Target, a thioesterase from Malikia spinosa: MPRLQFQPAARYAFATEMPIEPGQINEGGHLDNVQLLALVSVARTRFFTWLGYSVLDVAGHAFFVADQAVQYRSEGQPGEVLRIEMTPADLNPKGFDLMFRVSAAQSGREVALGKIGLVCVDMVSRKPSPMPEAFSQRLCAD

Starting design, a 94-residue minibinder: MEEIYELDENARFRVFELENGDVLFRLLMEEDDDDDDDDRVIYEFPFGLFFDDDEEAERRLRKLEEEAGDHEALRRFVRIIRRFIELFRRRRRR

The two are predicted to dock like this:
């Protein structure tokens, strides 16, 4: 089996749109893979804000990227607006996965699929810790 | 500092030392073909060593193992991470 194929989530609870900026285009004329992940990072911040929180302050806790996986399906092109959809999944006491799908908003063309593994960290102890209960309930509300 | 290990013809494993002394494990899998088909897959595992939580690191690795199924490069990636974590913990326990 030469390739691993990612499967999209059944649905995504959150969506945001961000234009590709000229400075994010690599020398090959398309969106740089690192810049794509930077845009996903911004979308993650917006996701936390949409929940009513900040990625760095959830009742004295912060969420750090514990792992991530991305399958690039096509190149983002100059002038495109990216639609980035996100939904929580695989909740456990100390974290969750944030599933994402990136598409070209104008055409619907799939650009990338992936997930960001997030670990809740108590900022006093600086160690992974159980997620605050209210936050866990908020993740499950949608 | 970066070290590169090739797992097979379509998979590369990199280990990066971060400024805080923690380690990033990265697996890049891509097919070398001329069709401009860019089905690259990248796995990153940066956090397992930062926080000294054996149970959380193991849980995340088991999850990655389950997702890998029979995909040999990804299974080897998990095994290499486990070895690094074990060595790190031995040094810490001394």
């Amino acid at each position: 089996m030469p390739r691993l194929q990612f499967q999209p989530a059944a649905r995504y609870a959150f969506a945001t749109e961000m234009p590709i900026e000229p400075g994010q285009i690599n020398e090959g004329g398309h969106l740089d893979n690192v810049q794509l992940l930077a845009l996903v990072s911004v979308a993650r911040t917006r996701f936390f804000t949409w929940l009513g929180y900040s990625v760095l302050d959830v009742a004295g806790h912060a969420f750090f990227v514990a792992d991530q996986a991305v399958q690039y399906r096509s190149e983002g092109q100059p002038g495109e607006v990216l639609r980035i959809e996100m939904t929580p999944a695989d909740l456990n006491p100390k974290g969750f996965d944030l599933m994402f799908r990136v598409s070209a908003a104008q055409s619907g063309r799939e650009v990338a699929l992936g997930k960001i593994g997030l670990v809740c960290v108590d900022m006093v102890s600086r160690k992974p810790s159980p997620m605050p209960e209210a936050f866990s309930q908020r993740l499950c509300a949608d | 500092m970066e070290e590169i290990y090739e797992l097979d013809e379509n998979a590369r494993f990199r280990v990066f030392e971060l400024e805080n002394g923690d380690v990033l494990f990265r697996l890049l899998m891509e097919e070398d073909d001329d069709d401009d088909d860019d089905d690259r897959v990248i796995y990153e595992f940066p956090f397992g060593l930062f926080f000294d939580d054996d149970e959380e690191a193991e849980r995340r690795l088991r999850k990655l193992e389950e997702e890998a199924g029979d995909h040999e490069a990804l299974r080897r990636f998990v095994r290499i991470i486990r070895r690094f974590i074990e060595l790190f913990r031995r040094r810490r326990r001394r």

The site centers on a target strand running from F64 to Y72. The binder's fourth strand pairs with it through backbone hydrogen bonds and also reaches the target's N-terminal R3, L4 and F6. The binder's first helix faces a charged patch that includes target D67, D90, D97 and K115.

All structures and effects of substitutions described here come from computational prediction, not from measurement. Substitutions are always in the binder, and each design is built on and compared with the reference, the best design up to that point.

The first design combines D39A and I42A. D39 forms a salt bridge with target R3, while I42 makes a backbone hydrogen bond with target V70 and rests against target Y72. Predicted stability is essentially unchanged, and the starting design remains the reference. A39 lies against target Q71, and A42 keeps the backbone bond but loses the side-chain contact. Neither original side chain appears essential.

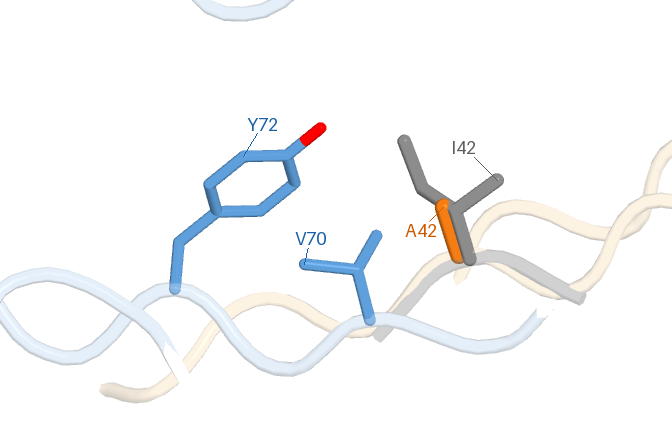
I42A beside target V70 and Y72, with the old side chain in gray, the new one in orange and target residues in blue. Only one of the repeated predictions is pictured each time, with dashes for its possible hydrogen bonds; the text follows the consensus of the predictions, so the two can differ.

I42V, Y43S and E44I alter consecutive residues of the pairing strand. Next to I42, Y43 packs against target L4, F6 and A69, and E44 hydrogen-bonds to target Q68 through both backbone and side chain. The set is predicted to destabilize the complex and is dropped. No reliable binding geometry emerges. Serine could hardly fill the tyrosine's space, but its effect cannot be separated from the others.

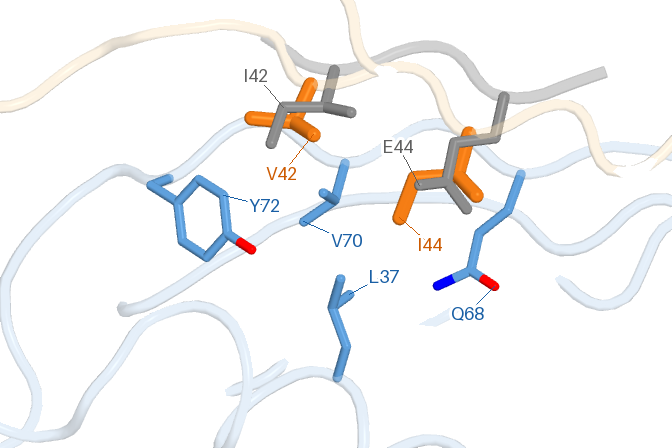
I42V and E44I with target L37, Q68, V70 and Y72.

E31K, D39I and E44Q replace the acids that pair with target R3 and the glutamate bonded to target Q68. The design is predicted to leave stability about level, so the reference stands. K31 has no persistent partner, I39 touches target Q71, and Q44 retains only the backbone bond. The salt bridges to target R3 thus seem dispensable, as solvent-exposed ion pairs often are.

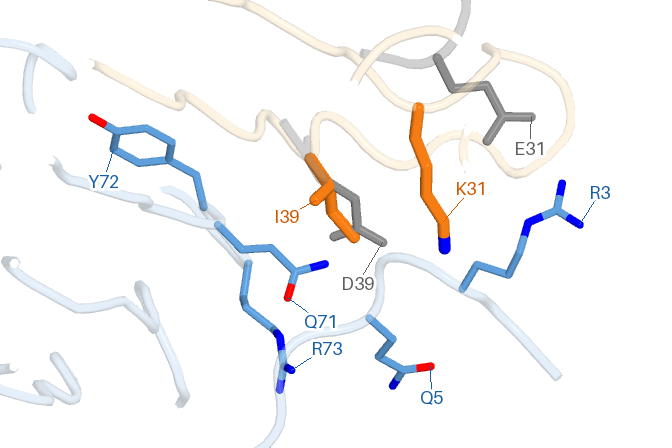
D39I and E31K near target R3, Q71 and R73.

In the next design, V41A shortens a side chain lying against target F6 and Q71, and F51K changes a loop residue with no consistent target contact. Destabilization is predicted, and neither is kept. The binder's placement becomes uncertain. Lost nonpolar packing at position 41 is a plausible cause, although the new lysine may contribute.

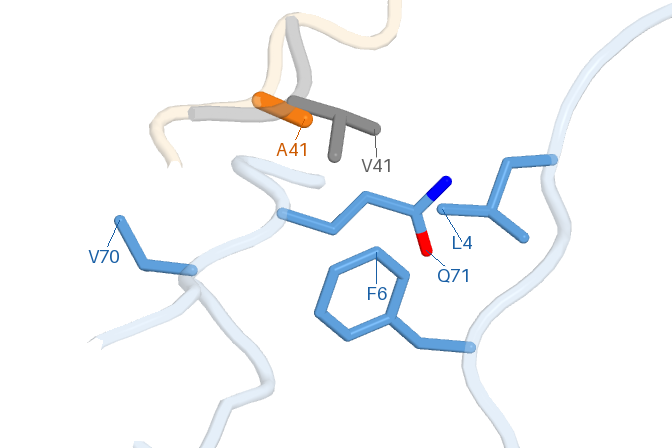
V41A with target L4, F6, V70 and Q71.

I42L is combined with F47K and R60T. I42 contacts target V70 and Y72, F47 has no regular partner on the target, and R60 forms a salt bridge with target D67 and a hydrogen bond to the backbone of target A66. Together they are predicted to destabilize the complex strongly and are discarded. With no dependable model of the interface, the cause is open: threonine cannot reproduce the arginine's reach or charge, and lysine at 47 might disturb the binder's own fold.

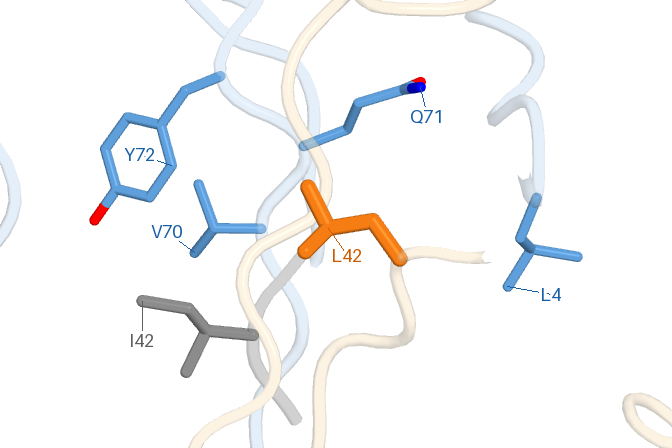
I42L, overlaid on the reference pose, with target V70, Q71 and Y72.

R40S, Y43F and R60A follow. R40 pairs with the backbone of target Y72 and leans on that residue, Y43 covers target L4, F6 and A69, and R60 engages target A66 and D67. A large loss of stability is predicted, leaving the reference in place. The interface is unresolved. Both designs that replace R60 fare badly, which suggests a role for it, though neither isolates it.

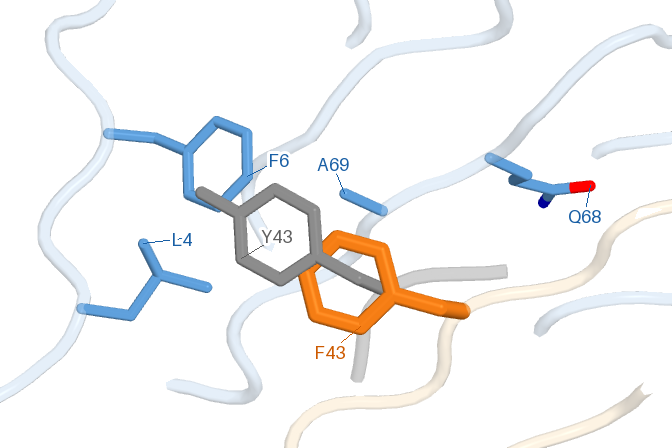
Y43F with target L4, F6, Q68 and A69.

Another design carries F47L, D53N and E56R. F47 makes no lasting target contact, D53 pairs with target K94 and touches target P128, and E56 lies against target V119. These substitutions are predicted to destabilize the complex severely and are not retained. The new contacts cannot be assigned, but removing acids and adding an arginine near target K94 could turn attraction into repulsion.

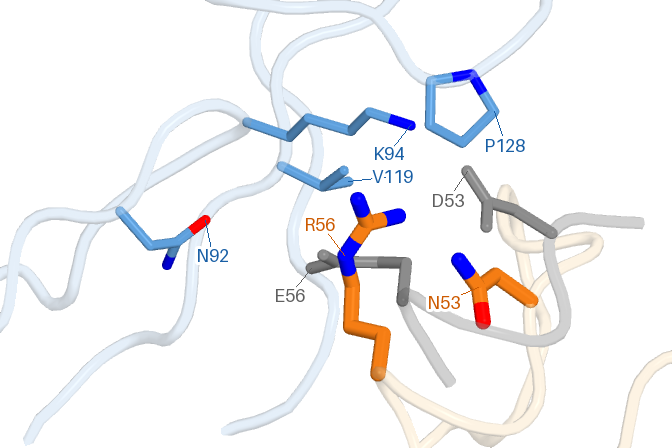
E56R and D53N with target N92, K94, V119 and P128.

E44M, F47Y and E67P change the partner of target Q68, the same noncontacting phenylalanine, and a helix residue that forms a salt bridge with target K115. The predicted effect is destabilizing, and the reference is unchanged. No well-defined pose results. Proline removes the charge at 67 and may distort the helix, although the other substitutions could share responsibility.

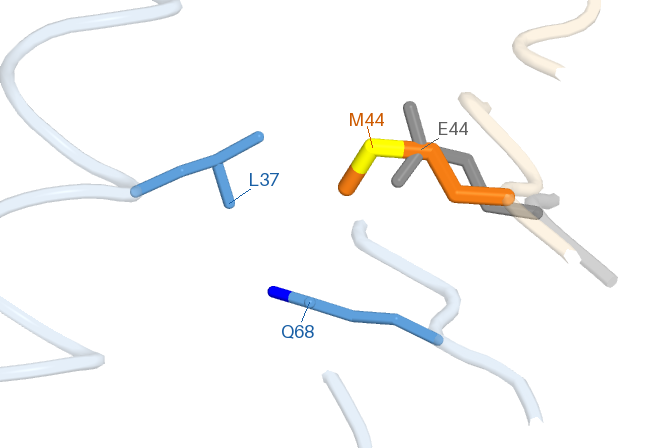
E44M with target L37 and Q68.

D37E lengthens a loop aspartate that only grazes target R3. It has no appreciable effect on predicted stability and is not adopted. E37 instead brushes target R73 and S74, probably too lightly to matter.

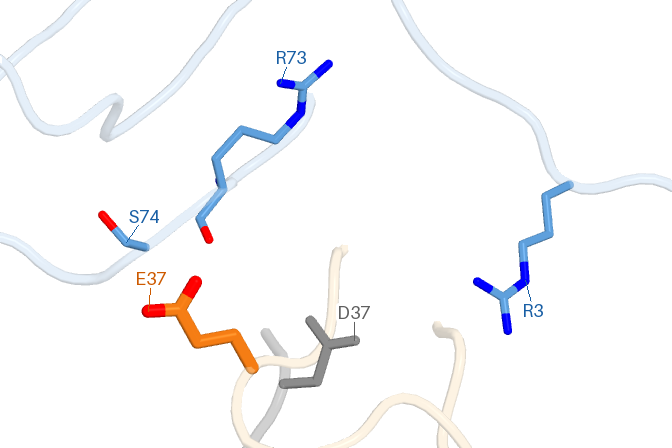
D37E near target R3, R73 and S74.

F51I replaces the loop phenylalanine, which has no sustained contact with the target. The complex is predicted to be about as stable as the reference, which is retained. I51 also stays largely clear of the target, so the aromatic ring seems to add little here.

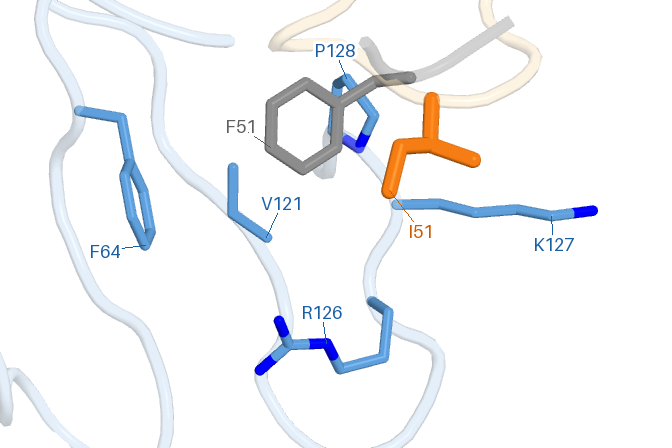
F51I with target F64, V121, R126 and P128.

E56Y exchanges the helix glutamate lying against target V119 for an aromatic residue. This substitution is predicted to stabilize the complex, and the design becomes the reference. Y56 packs against target A66, K94 and V119, while binder R60 gives up its packing on target A66. The ring probably covers this partly nonpolar surface better than a carboxylate can.

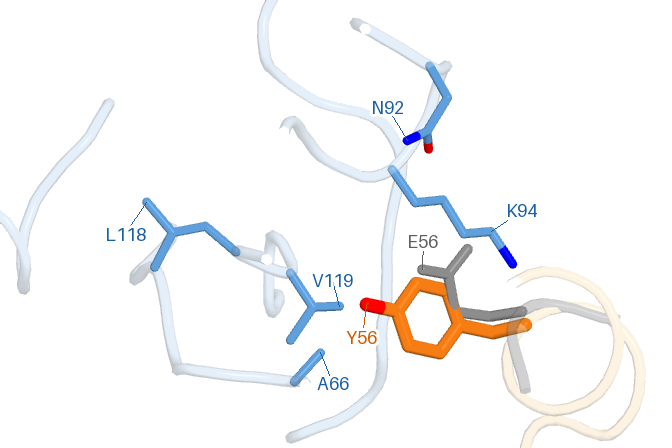
E56Y with target A66, N92, K94, L118 and V119.

On this background, R40K, E67Q and H71Q alter residues contacting target Y72, K115 and L4, respectively. The combination is predicted to be strongly destabilizing and is set aside. It yields no trustworthy pose. Glutamine cannot maintain the salt bridge to target K115, a possible explanation that is confounded by the other changes.

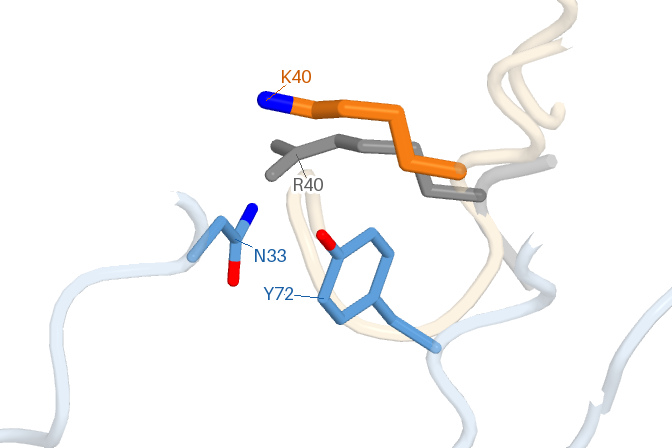
R40K with target N33 and Y72.

I42P changes only the residue that bonds to the backbone of target V70 and packs on target Y72. The prediction is a marked destabilization, and the E56Y design remains the reference. The binder no longer has a clear position. Proline lacks an amide hydrogen and fits poorly in a paired strand. Since alanine was tolerated here, disrupted backbone pairing is a likelier cause than lost side-chain packing.

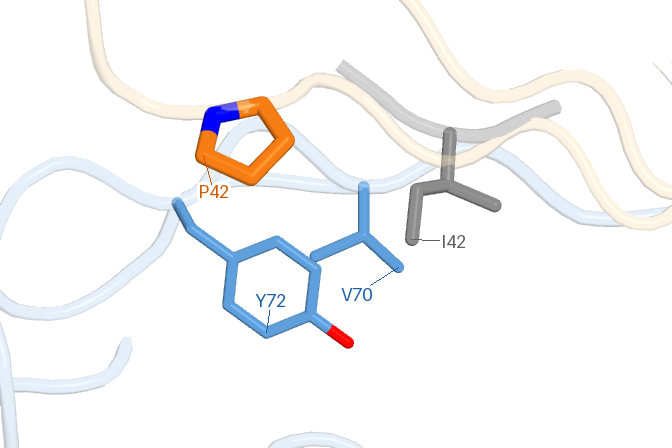
I42P, overlaid on the reference pose, with target V70 and Y72.

D39E and E67R are tested together. In the reference, D39 pairs with target R3 and hydrogen-bonds to target Q5, while E67 pairs with target K115. The two are predicted to destabilize the complex substantially, and neither is carried forward. The resulting geometry is unreliable. Because position 39 has accepted quite different side chains, the charge reversal facing target K115 is the more likely cause.

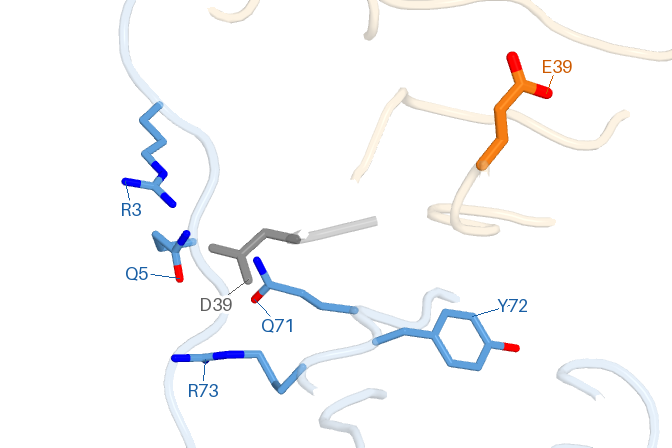
D39E, overlaid on the reference pose, with target R3, Q5, Q71 and R73.

Y43F and E44V, at the strand positions facing target L4, F6, A69 and Q68, are joined by K63L. K63 forms salt bridges with target D90 and D97. Predicted stability falls sharply, so the reference holds. No credible interface is obtained. Leucine would leave those acids without their lysine partner, but Y43F has now appeared in two strongly destabilized designs, and the tyrosine hydroxyl may also matter.

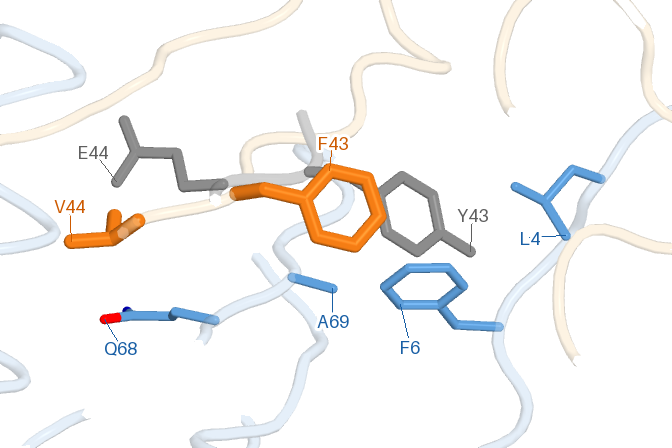
Y43F and E44V with target L4, F6, Q68 and A69.

D39R and P46N act at opposite ends of the pairing strand, where D39 contacts target R3 and Q5 and P46 rests on target A66 and D67. The pair is predicted to stabilize the complex and joins E56Y in a new reference. N46 makes a backbone hydrogen bond with target A66, while Y56 loses its contact there. R39 packs on target Q71, despite sitting near the like charge of target R73. The amide hydrogen gained by replacing proline probably extends the strand pairing, although neither substitution is tested alone.

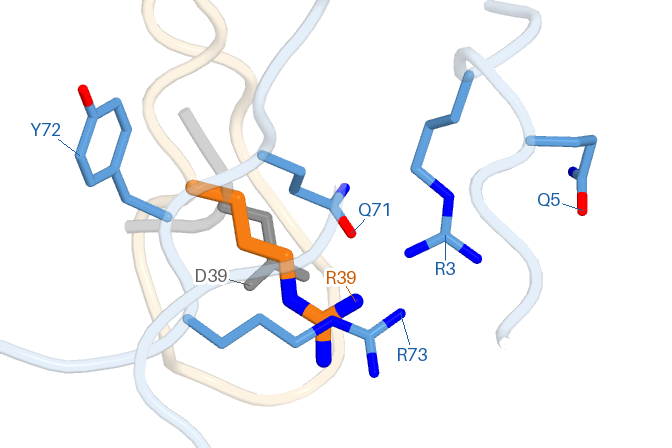
D39R with target R3, Q5, Q71 and R73.

F51A truncates a phenylalanine that, in this reference, touches target V121. Little change in stability is predicted, and F51 is kept. A51 has no regular target contact, but binder L49 now packs on target F64, which may offset the loss.

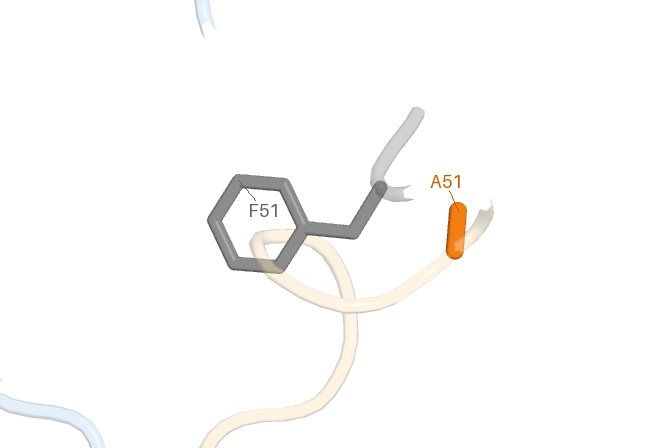
F51A, with the earlier binder overlaid on the new pose and no target residue near enough to draw.

D34E, R40L and F50W are then combined. D34 and F50 are loop residues that just skim target R3 and R126, respectively, and R40 pairs with and packs on target Y72. Stabilization of the complex is predicted, and all three enter the reference. W50 spreads across target F64, V65, A66, V119 and P128, and Y56 regains contact with target A66. L40 preserves the interactions with target Y72, whereas E34 has no steady partner. Burial of the large indole against a nonpolar patch is the most plausible source of the gain, though it is not isolated.

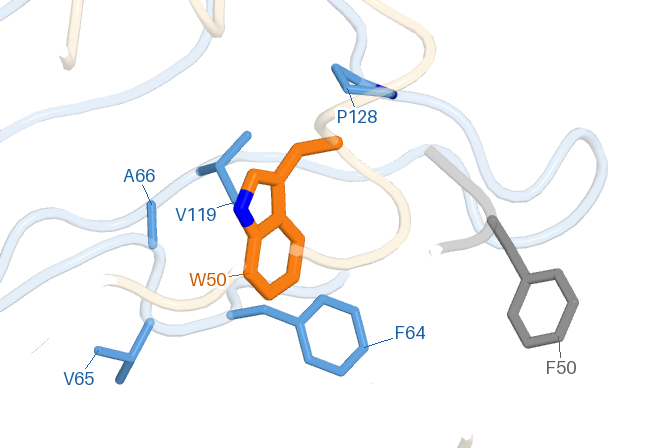
F50W, with the earlier binder overlaid on the new pose, beside target F64, V65, A66, V119 and P128.

This design, carrying D34E, D39R, R40L, P46N, F50W and E56Y, is the best overall. It is predicted to form a much more stable complex than the starting design, with a confidently modelled interface.

Final design: MEEIYELDENARFRVFELENGDVLFRLLMEEDDEDDDDRLVIYEFNFGLWFDDDEYAERRLRKLEEEAGDHEALRRFVRIIRRFIELFRRRRRR

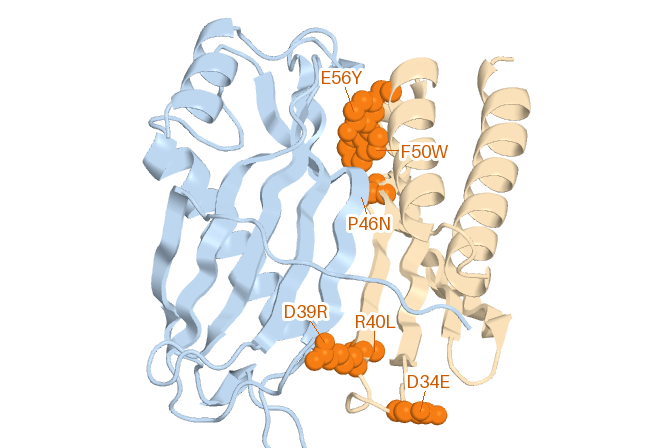
The whole final complex, with the target in pale blue, the binder in pale orange and side chains that differ from the start as orange spheres.

For this target, the predictions favor an uninterrupted edge strand in which binder positions 40, 42, 44 and 46 pair with the backbone of target Y72, V70, Q68 and A66. Proline is best avoided at these positions, and although some side-chain variation is tolerated, not every replacement can be assumed safe. On the strand's other face, the predictions favor retaining V41 and Y43 against target L4, F6, A69 and Q71. They also favor large aromatics at binder positions 50 and 56, over the nonpolar surface around target F64, A66, V119 and P128, with the most direct evidence for Y56.

The favored charge pattern places binder R60 and K63 against target D67, D90 and D97, and binder D53 and E67 against target K94 and K115. Every design that neutralizes or reverses one of these binder charges is predicted to be less stable, although always alongside other substitutions. Binder positions 31, 37, 39 and 51 appear more permissive, and salt bridges to target R3 seem unnecessary.